User: What surface of the target does this binder cover? The target is the Cupin 2 conserved barrel domain protein from Paraburkholderia atlantica, and the design is a 67-residue minibinder.

Target sequence: MSNLTHDARATVIKVRPEREMATMQRLPYFVGISARTAGTTSLSMYMVVVPPGGHAEPHYHADYETAIYMLEGRIETRYGPGLRESVITGPGDFLFIPPGVPHQPFNLDANAAARAIVARNQANEHERVVPYDPSVDA

Starting binder: GEESEEELDEAAEEAMEQVADYGDDEYVRDLISQLKRAMKAKNTRFVMKVIYYLYNYMRYEDEERRR

Predicted complex (target, then binder):
Amino acid sequence: MSNLTHDARATVIKVRPEREMATMQRLPYFVGISARTAGTTSLSMYMVVVPPGGHAEPHYHADYETAIYMLEGRIETRYGPGLRESVITGPGDFLFIPPGVPHQPFNLDANAAARAIVARNQANEHERVVPYDPSVDA
Amino acid sequence: GEESEEELDEAAEEAMEQVADYGDDEYVRDLISQLKRAMKAKNTRFVMKVIYYLYNYMRYEDEERRR
């Protein structure tokens, strides 16, 4: 069990990620807050980098909500059945993705990375991604 | 071809059999649902992808259970 199972002396914890986390989505992730790093029970928060011209694979999350705050760059998120819907976010924008909604983010800038903060109501830092085949909803 | 599909179906069945030892997990149920759908559709690339996710799940669970 984590150190946060101690009695009522829980404390404020600062985390500075030093290393990229390997993820199933194959994008650079830098874990900030999780059960491992901070003893959380209900949430995680990390930074994701989408390299120039990069993208994640189509996917959804069965059981948790995803909130995103854009720090830098512009991302097109294709979403919904067949990934037919789209929204573009840039610095200062918030994006909410409900559980079960398929999506795929694209960095449309061939010359610059995009960076975003991602928060989820799941404490485990290892993202539990369900791969999605958009052709089945064409 | 057809031999490739049979080998992949066998690999998928093996992965589903192994993951059953990890208990009941909604994420796993969703992965298995996607796997079976892809097998029925003969989408061999997607079958391989879901098998990879199943083995990654099992590997992460093994690591978590040691902490």

Expert: Mainly a loop stretch from target H126 to D133, with nonpolar V129, V130 and P131 in the middle and charged R128 and D133 on either side. Target M24, E57 and D63 lie nearby. The binder covers this surface with helices 2 and 3. Every structure and binding effect discussed here is computed, not measured.

User: How does a mutant with Y to M at position 27, N to E at position 43 and Y to L at position 60 stack up against the starting binder?

Expert: Far behind it in predicted binding. Originally, binder Y27 in helix 2 lies against target R128, V129 and V130 and hydrogen-bonds to the V129 backbone. The binder's loop residue N43 hydrogen-bonds to target D133, and its Y60 in helix 3 meets target H126. The mutant has no reliable placement, and no single swap can be blamed.

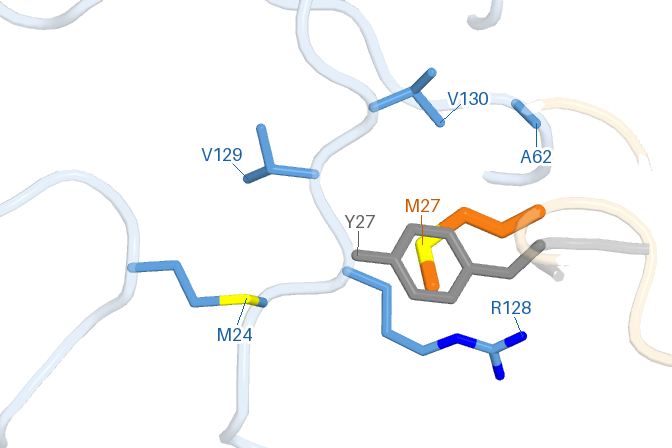
Y to M at position 27, overlaid on the earlier pose, with the old side chain gray, the new one orange, and target residues including R128, V129 and V130 blue. Dashes in these pictures mark polar contacts in a single prediction; the discussion ignores those that don't recur across predictions.

User: Will the target be bound less tightly after Y to T at position 27 alone?

Expert: Yes, far less tightly, the prediction says, and no dependable bound arrangement emerges. Threonine is much shorter than tyrosine, so the starting design probably relies on the ring's reach across target R128 to V130, or on its hydrogen bond.

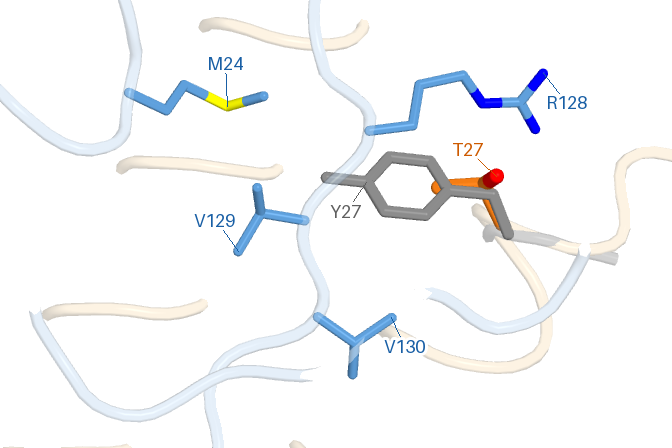
Y to T at position 27, overlaid on the earlier pose beside target R128, V129 and V130.

User: How does Q to E at position 34 alter the way the binder recognises the target?

Expert: Predicted recognition improves. Binder Q34 in helix 2 only grazes target Y60, V130 and P131, whereas glutamate rests against Y60 and V130 and hydrogen-bonds to Y60. A carboxylate is a good acceptor for a tyrosine hydroxyl, which may explain the gain. Binder R37 also gains a salt bridge to target D137. This mutant becomes the working design.

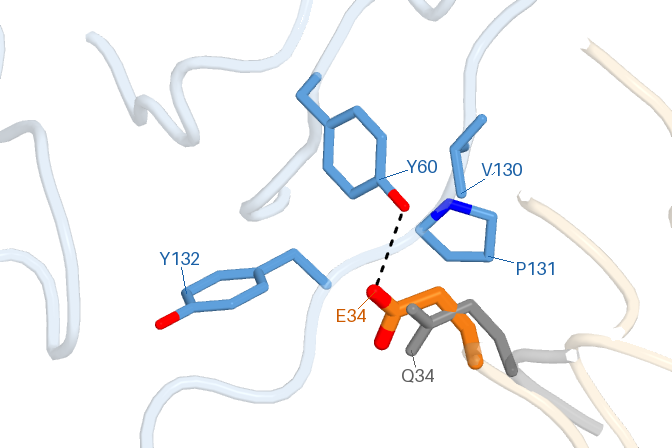
Q to E at position 34, with target Y60, V130 and P131.

User: I wonder how recognition responds to E to W at position 26, N to Y at position 43 and K to H at position 49.

Expert: It suffers badly in the prediction. The swaps remove binder E26's like-charge approach to target D63, but also replace N43, which bonds to target D133, and K49, which forms a salt bridge with target E57. Losing those polar partners may matter, although the mutant's placement is too uncertain to tell.

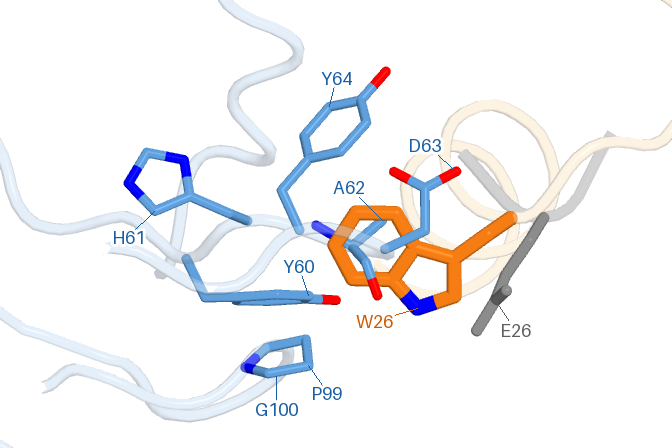
E to W at position 26, overlaid on the earlier pose near target A62, D63 and Y64.

User: Evaluate the effect on affinity of E to Y at position 34, V to G at position 50, Y to I at position 52 and N to V at position 56.

Expert: Predicted affinity decreases. Binder Y34 meets target P131 instead of bonding to target Y60, though binder D30 picks up a bond there. In helix 3, G50 loses a light touch on target P131, I52 only brushes target M24, and V56 keeps its M24 contact. The links to target D133 and D137 from binder N43 and R37 also go. Glycine may loosen the helix, but its share cannot be separated.

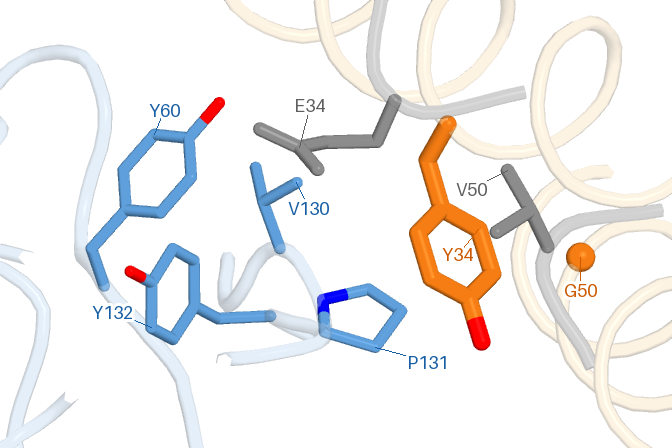
E to Y at position 34 and V to G at position 50, with target Y60, V130 and P131.

User: How does Y to H at position 53 stack up against the working design?

Expert: Behind it on computed binding. Histidine in helix 3 touches the same target residues as tyrosine, M24, V129 and P131, so the local contacts don't explain the drop. Elsewhere, binder R37 loses its salt bridge and binder E26 no longer crowds the charge of target D63.

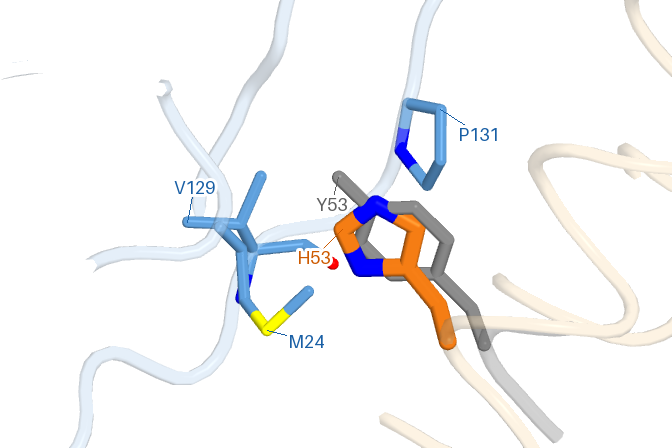
Y to H at position 53, with target M24, V129 and P131.

User: Will the target be bound less tightly after Y to E at position 57?

Expert: No, it is predicted to be bound more tightly. Binder Y57 in helix 3 hardly reaches target R128, while glutamate forms a salt bridge with it and a hydrogen bond to target H126. An acid seems to suit this basic, polar patch. The working design takes the swap.

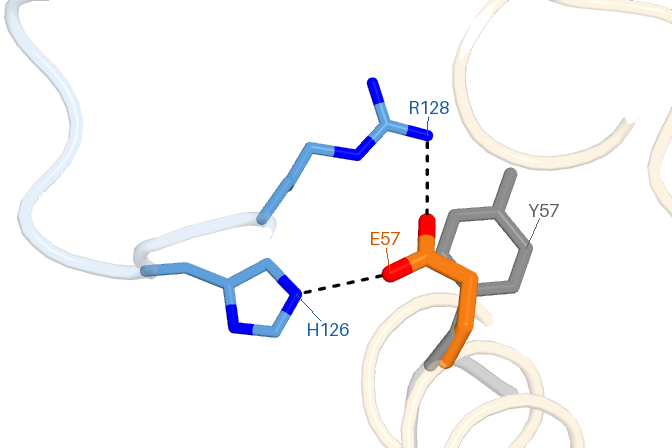
Y to E at position 57, with target H126 and R128.

User: How is recognition altered by Y to T at position 27, D to S at position 30, A to R at position 41 and Y to W at position 60?

Expert: Modelled recognition improves. Binder T27 keeps only target R128 from tyrosine's broad footprint, and S30 lies on target Y60 and V130 as aspartate did. Binder R41 reaches beyond alanine to rest on target V136 and hydrogen-bond to S135. Binder W60 covers target N124 and H126, giving up tyrosine's bond to N124, and binder R37 loses its salt bridge.

All four swaps carry forward. Threonine at 27 is costly alone in the starting design, so the other changes since then presumably compensate.

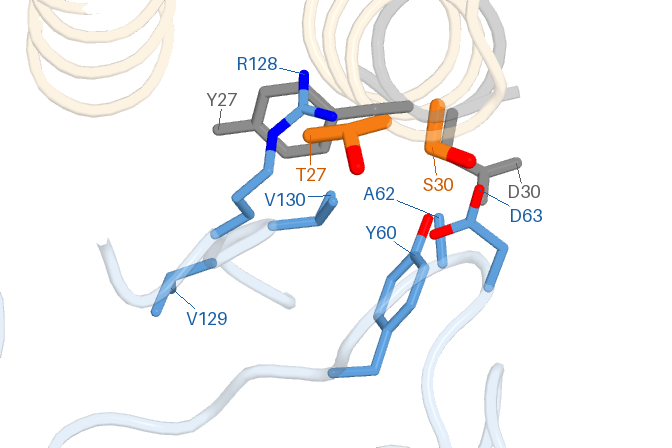
Y to T at position 27 and D to S at position 30, with target Y60, R128 and V130.

User: Help me understand what V to A at position 50 does to recognition.

Expert: It is predicted to suffer greatly. Binder V50 in helix 3 only skims target P131, and alanine has no lasting contact. That hardly accounts for the size of the loss, especially as contacts appear elsewhere. Valine may support the packing of the binder's own helices.

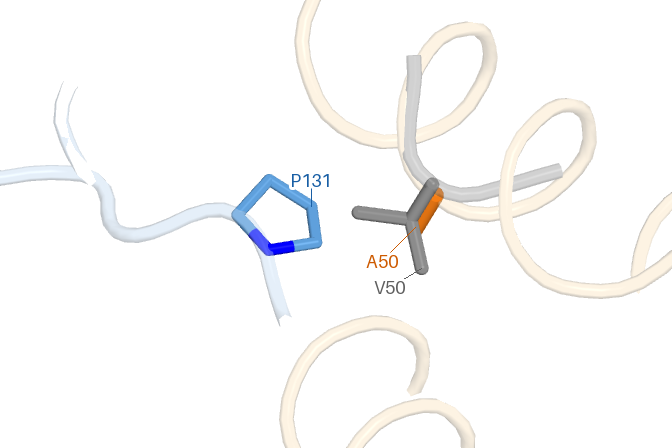
V to A at position 50, with target P131.

User: Evaluate the effect of T to D at position 27 on affinity.

Expert: Expected affinity decreases sharply. Where threonine leans on target R128, aspartate hydrogen-bonds to the backbone of target A62 and sits near target D63. Repulsion between the acids plausibly outweighs the new bond. Binder R41 and E57 also lose their hydrogen bonds to target S135 and H126.

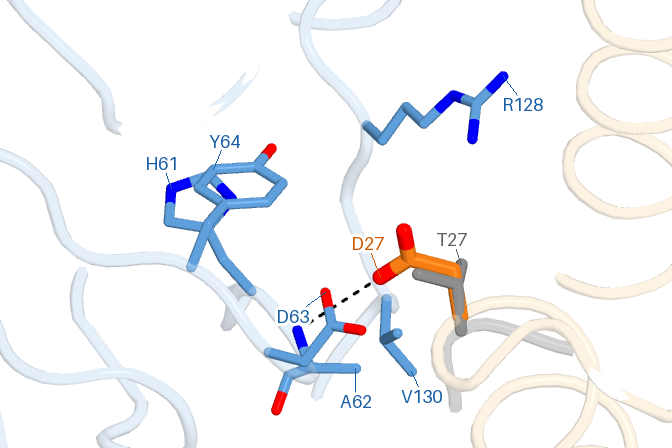
T to D at position 27, with target A62, D63 and R128.

User: How does a mutant with E to D at position 26, F to L at position 46 and K to A at position 49 compare with the working design?

Expert: It falls far behind in predicted binding. In helix 3, binder F46 spans target P131, Y132 and D133, while leucine merely grazes P131 and D133. Alanine forfeits K49's salt bridge to target E57 and its P131 contact. Binder D26 brings like charge near target D63, and binder E34 loses target Y60. Any of these could contribute.

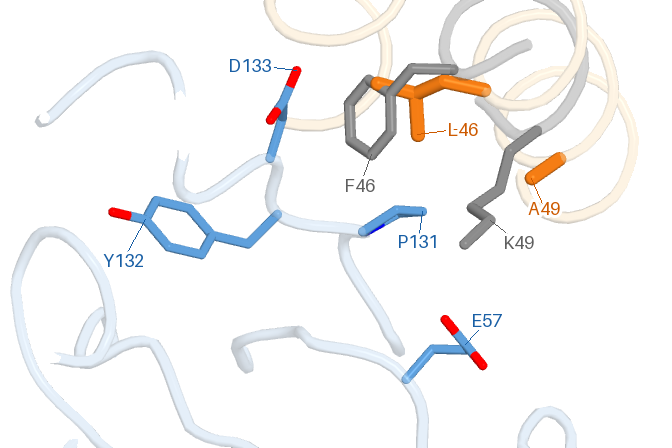
F to L at position 46 and K to A at position 49, with target E57, P131, Y132 and D133.

User: Will the target be held less tightly after E to I at position 34?

Expert: Yes, much less tightly in the model. Isoleucine settles against target V130 and P131 but cannot hydrogen-bond to target Y60. Binder S30, R37 and R41 lose contacts along helix 2 as well. Nonpolar contact appears a poor substitute for glutamate's bond.

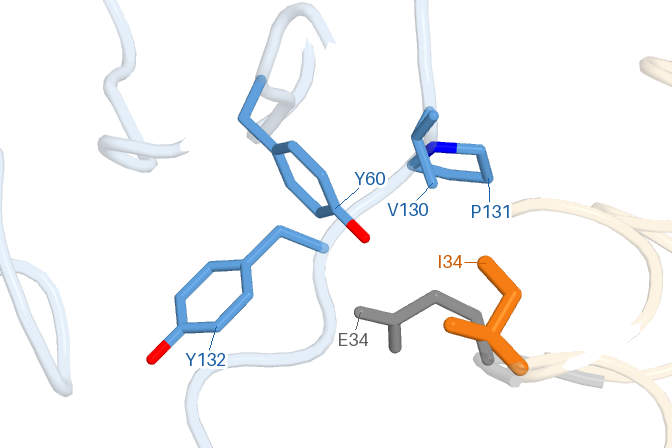
E to I at position 34, with target Y60, V130 and P131.

User: How do R to K at position 45, Y to H at position 53 and E to L at position 61 alter recognition?

Expert: Computed recognition improves. All three sit in helix 3. Binder position 45 stays off the target, H53 keeps target V129 and P131 but loses M24, and L61 brushes target R128 where glutamate had no stable contact. Binder W60 gains contact with R128, while binder R41 loses its bond to target S135. The working design takes all three. H53 alone hurts an earlier design, so context seems to matter, and no one swap earns the credit.

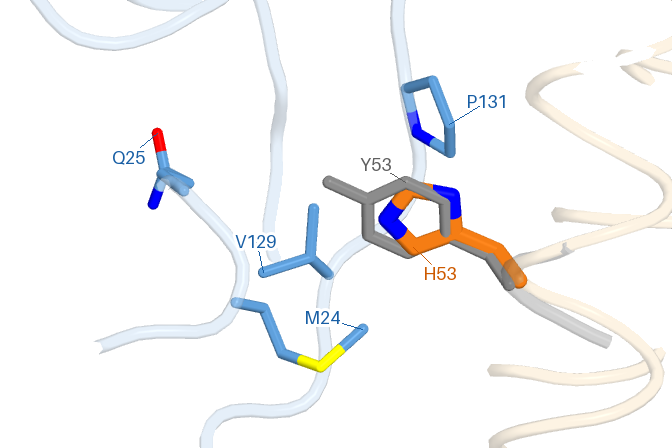
Y to H at position 53, with target M24, Q25, V129 and P131.

User: I wonder what L to I at position 35 means for recognition.

Expert: Recognition suffers, by the prediction. Neither side chain at this helix 2 position steadily touches the target, and binder V50 and H53 even gain contacts, so the interface offers no clear reason. Isoleucine branches near the backbone and may fit the helix less well.

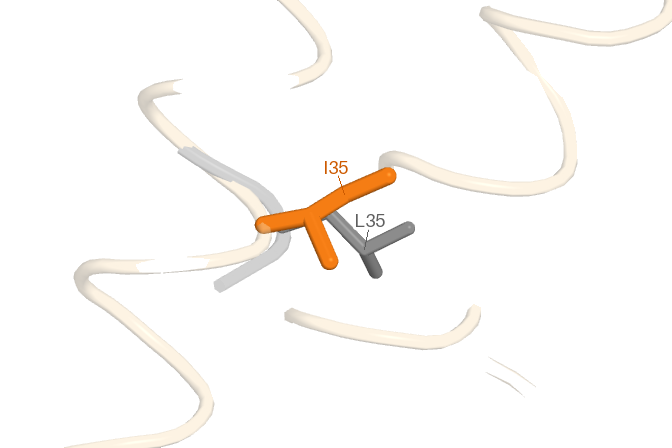
L to I at position 35 of the binder.

User: Evaluate affinity after L to A at position 31, F to Y at position 46, E to S at position 57 and E to T at position 64.

Expert: Modelled affinity decreases steeply. Binder A31 retains little of leucine's contact with target V130, S57 gives up the links to target H126 and R128, and T64 loses glutamate's hydrogen bond to target N124. Binder E34's bond to target Y60 goes too. Binder Y46 and W60 gain bonds to the target backbone at Y132 and H126, apparently too little to compensate.

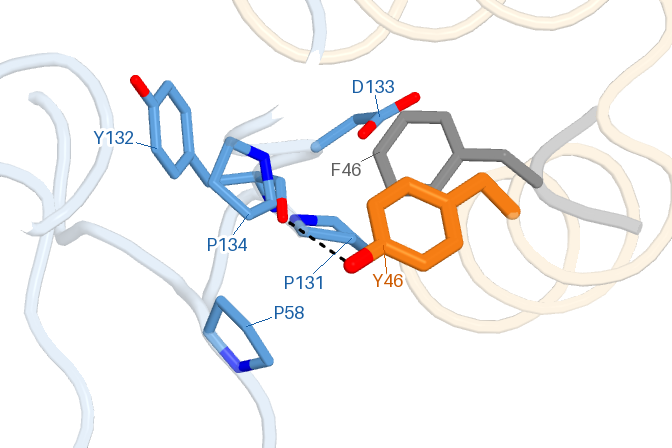
F to Y at position 46, with target P131, Y132 and D133.

User: How does E to K at position 26 stack up against the working design?

Expert: Roughly level in predicted binding. Both side chains lie against target A62 and D63 from the start of helix 2. Lysine forms no salt bridge with D63, which may be why reversing the charge gains nothing. Binder E26 stays.

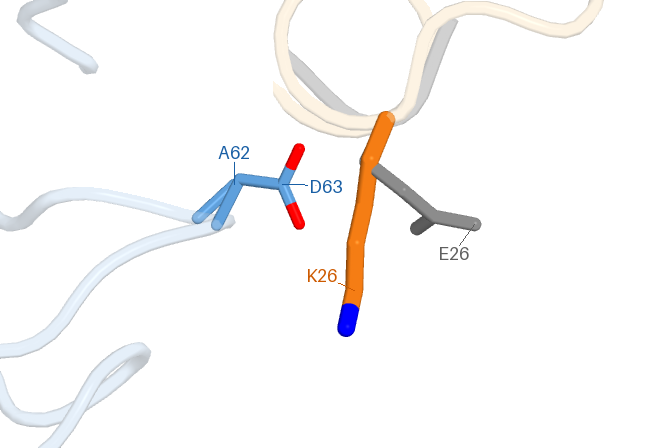
E to K at position 26, with target A62 and D63.

User: Will binding be less tight after G to N at position 1, E to A at position 26, L to Q at position 31 and R to K at position 41?

Expert: No, it is expected to be about equally tight. Binder position 1 remains off the target, A26 keeps target D63 but not A62, and K41 touches target V136 more lightly than arginine. Binder Q31 preserves the contact with target V130 and adds a hydrogen bond to the V129 backbone. Gains and losses may cancel, and none of these swaps is kept.

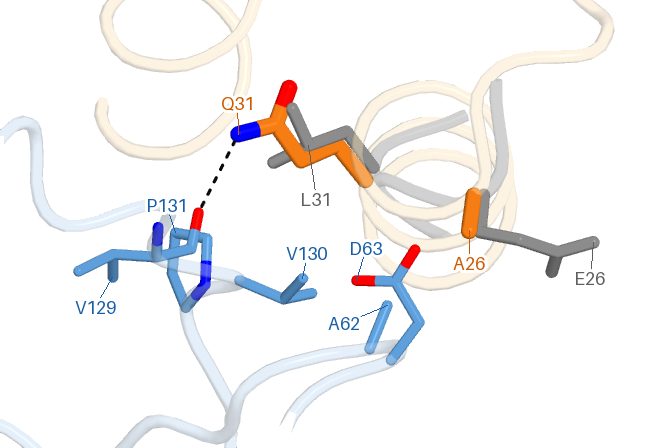
L to Q at position 31 and E to A at position 26, with target D63, V129 and V130.

User: How does D to G at position 25 alter recognition?

Expert: Predicted recognition worsens. The binder's loop residue D25 forms a salt bridge with target R128, which glycine cannot replace. Binder T27, E57 and W60 also lose contacts with target R128, H126 and N124 respectively, suggesting that the bridge steadies this end of the interface. D25 stays.

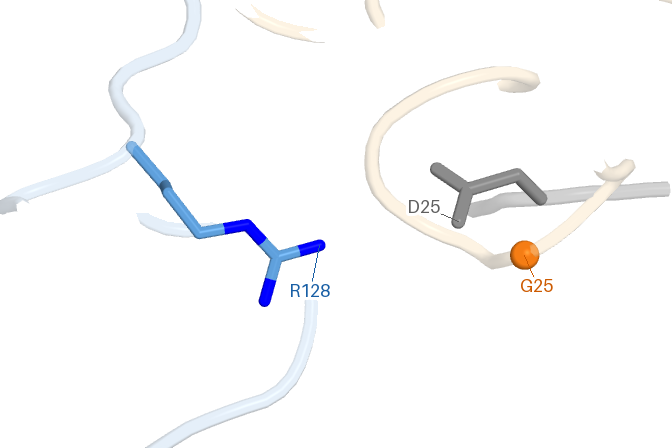
D to G at position 25, with target R128.

User: Which design comes out best overall?

Expert: The working design carrying T27, S30, E34, R41, K45, H53, E57, W60 and L61. It is predicted to bind far better than the start, with a confidently modelled interface.

Final binder: GEESEEELDEAAEEAMEQVADYGDDETVRSLISELKRAMKRKNTKFVMKVIYHLYNEMRWLDEERRR

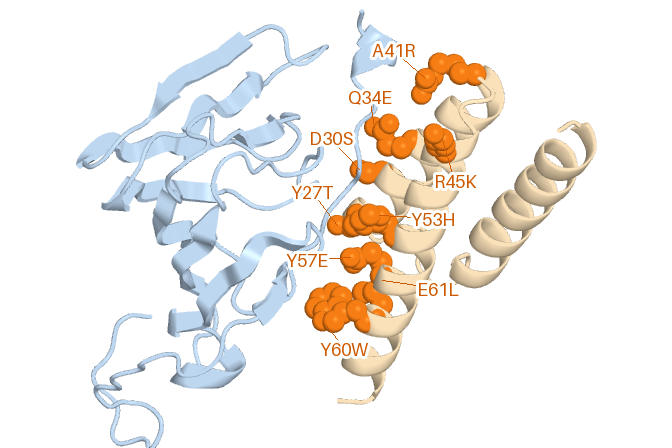
The whole final complex, with the target pale blue, the binder pale orange and side chains that differ from the start as orange spheres.

User: What does this target want from a binder?

Expert: The predictions favor well-placed acids: binder D25 and E57 paired with target R128, and binder E34 hydrogen-bonded to target Y60. Single swaps support each of these.

They also favor covering the target's V129 to Y132 stretch, here with nonpolar L31 and the rings of F46 and H53. Around it, binder K49 offers a positive charge to target E57, binder N43 and E64 offer hydrogen bonds to target D133 and N124, and binder W60 lays a broad ring over target N124, H126 and R128. These preferences are less certain, resting mostly on contacts and grouped swaps.

Binder position 26 tolerates either charge, while the choices at 27 and 53 seem to depend on context. The predictions disfavor aspartate at 27 near target D63, isoleucine in place of the acid at 34, and shrinking binder V50 or swapping L35 for isoleucine, however little those two touch the target.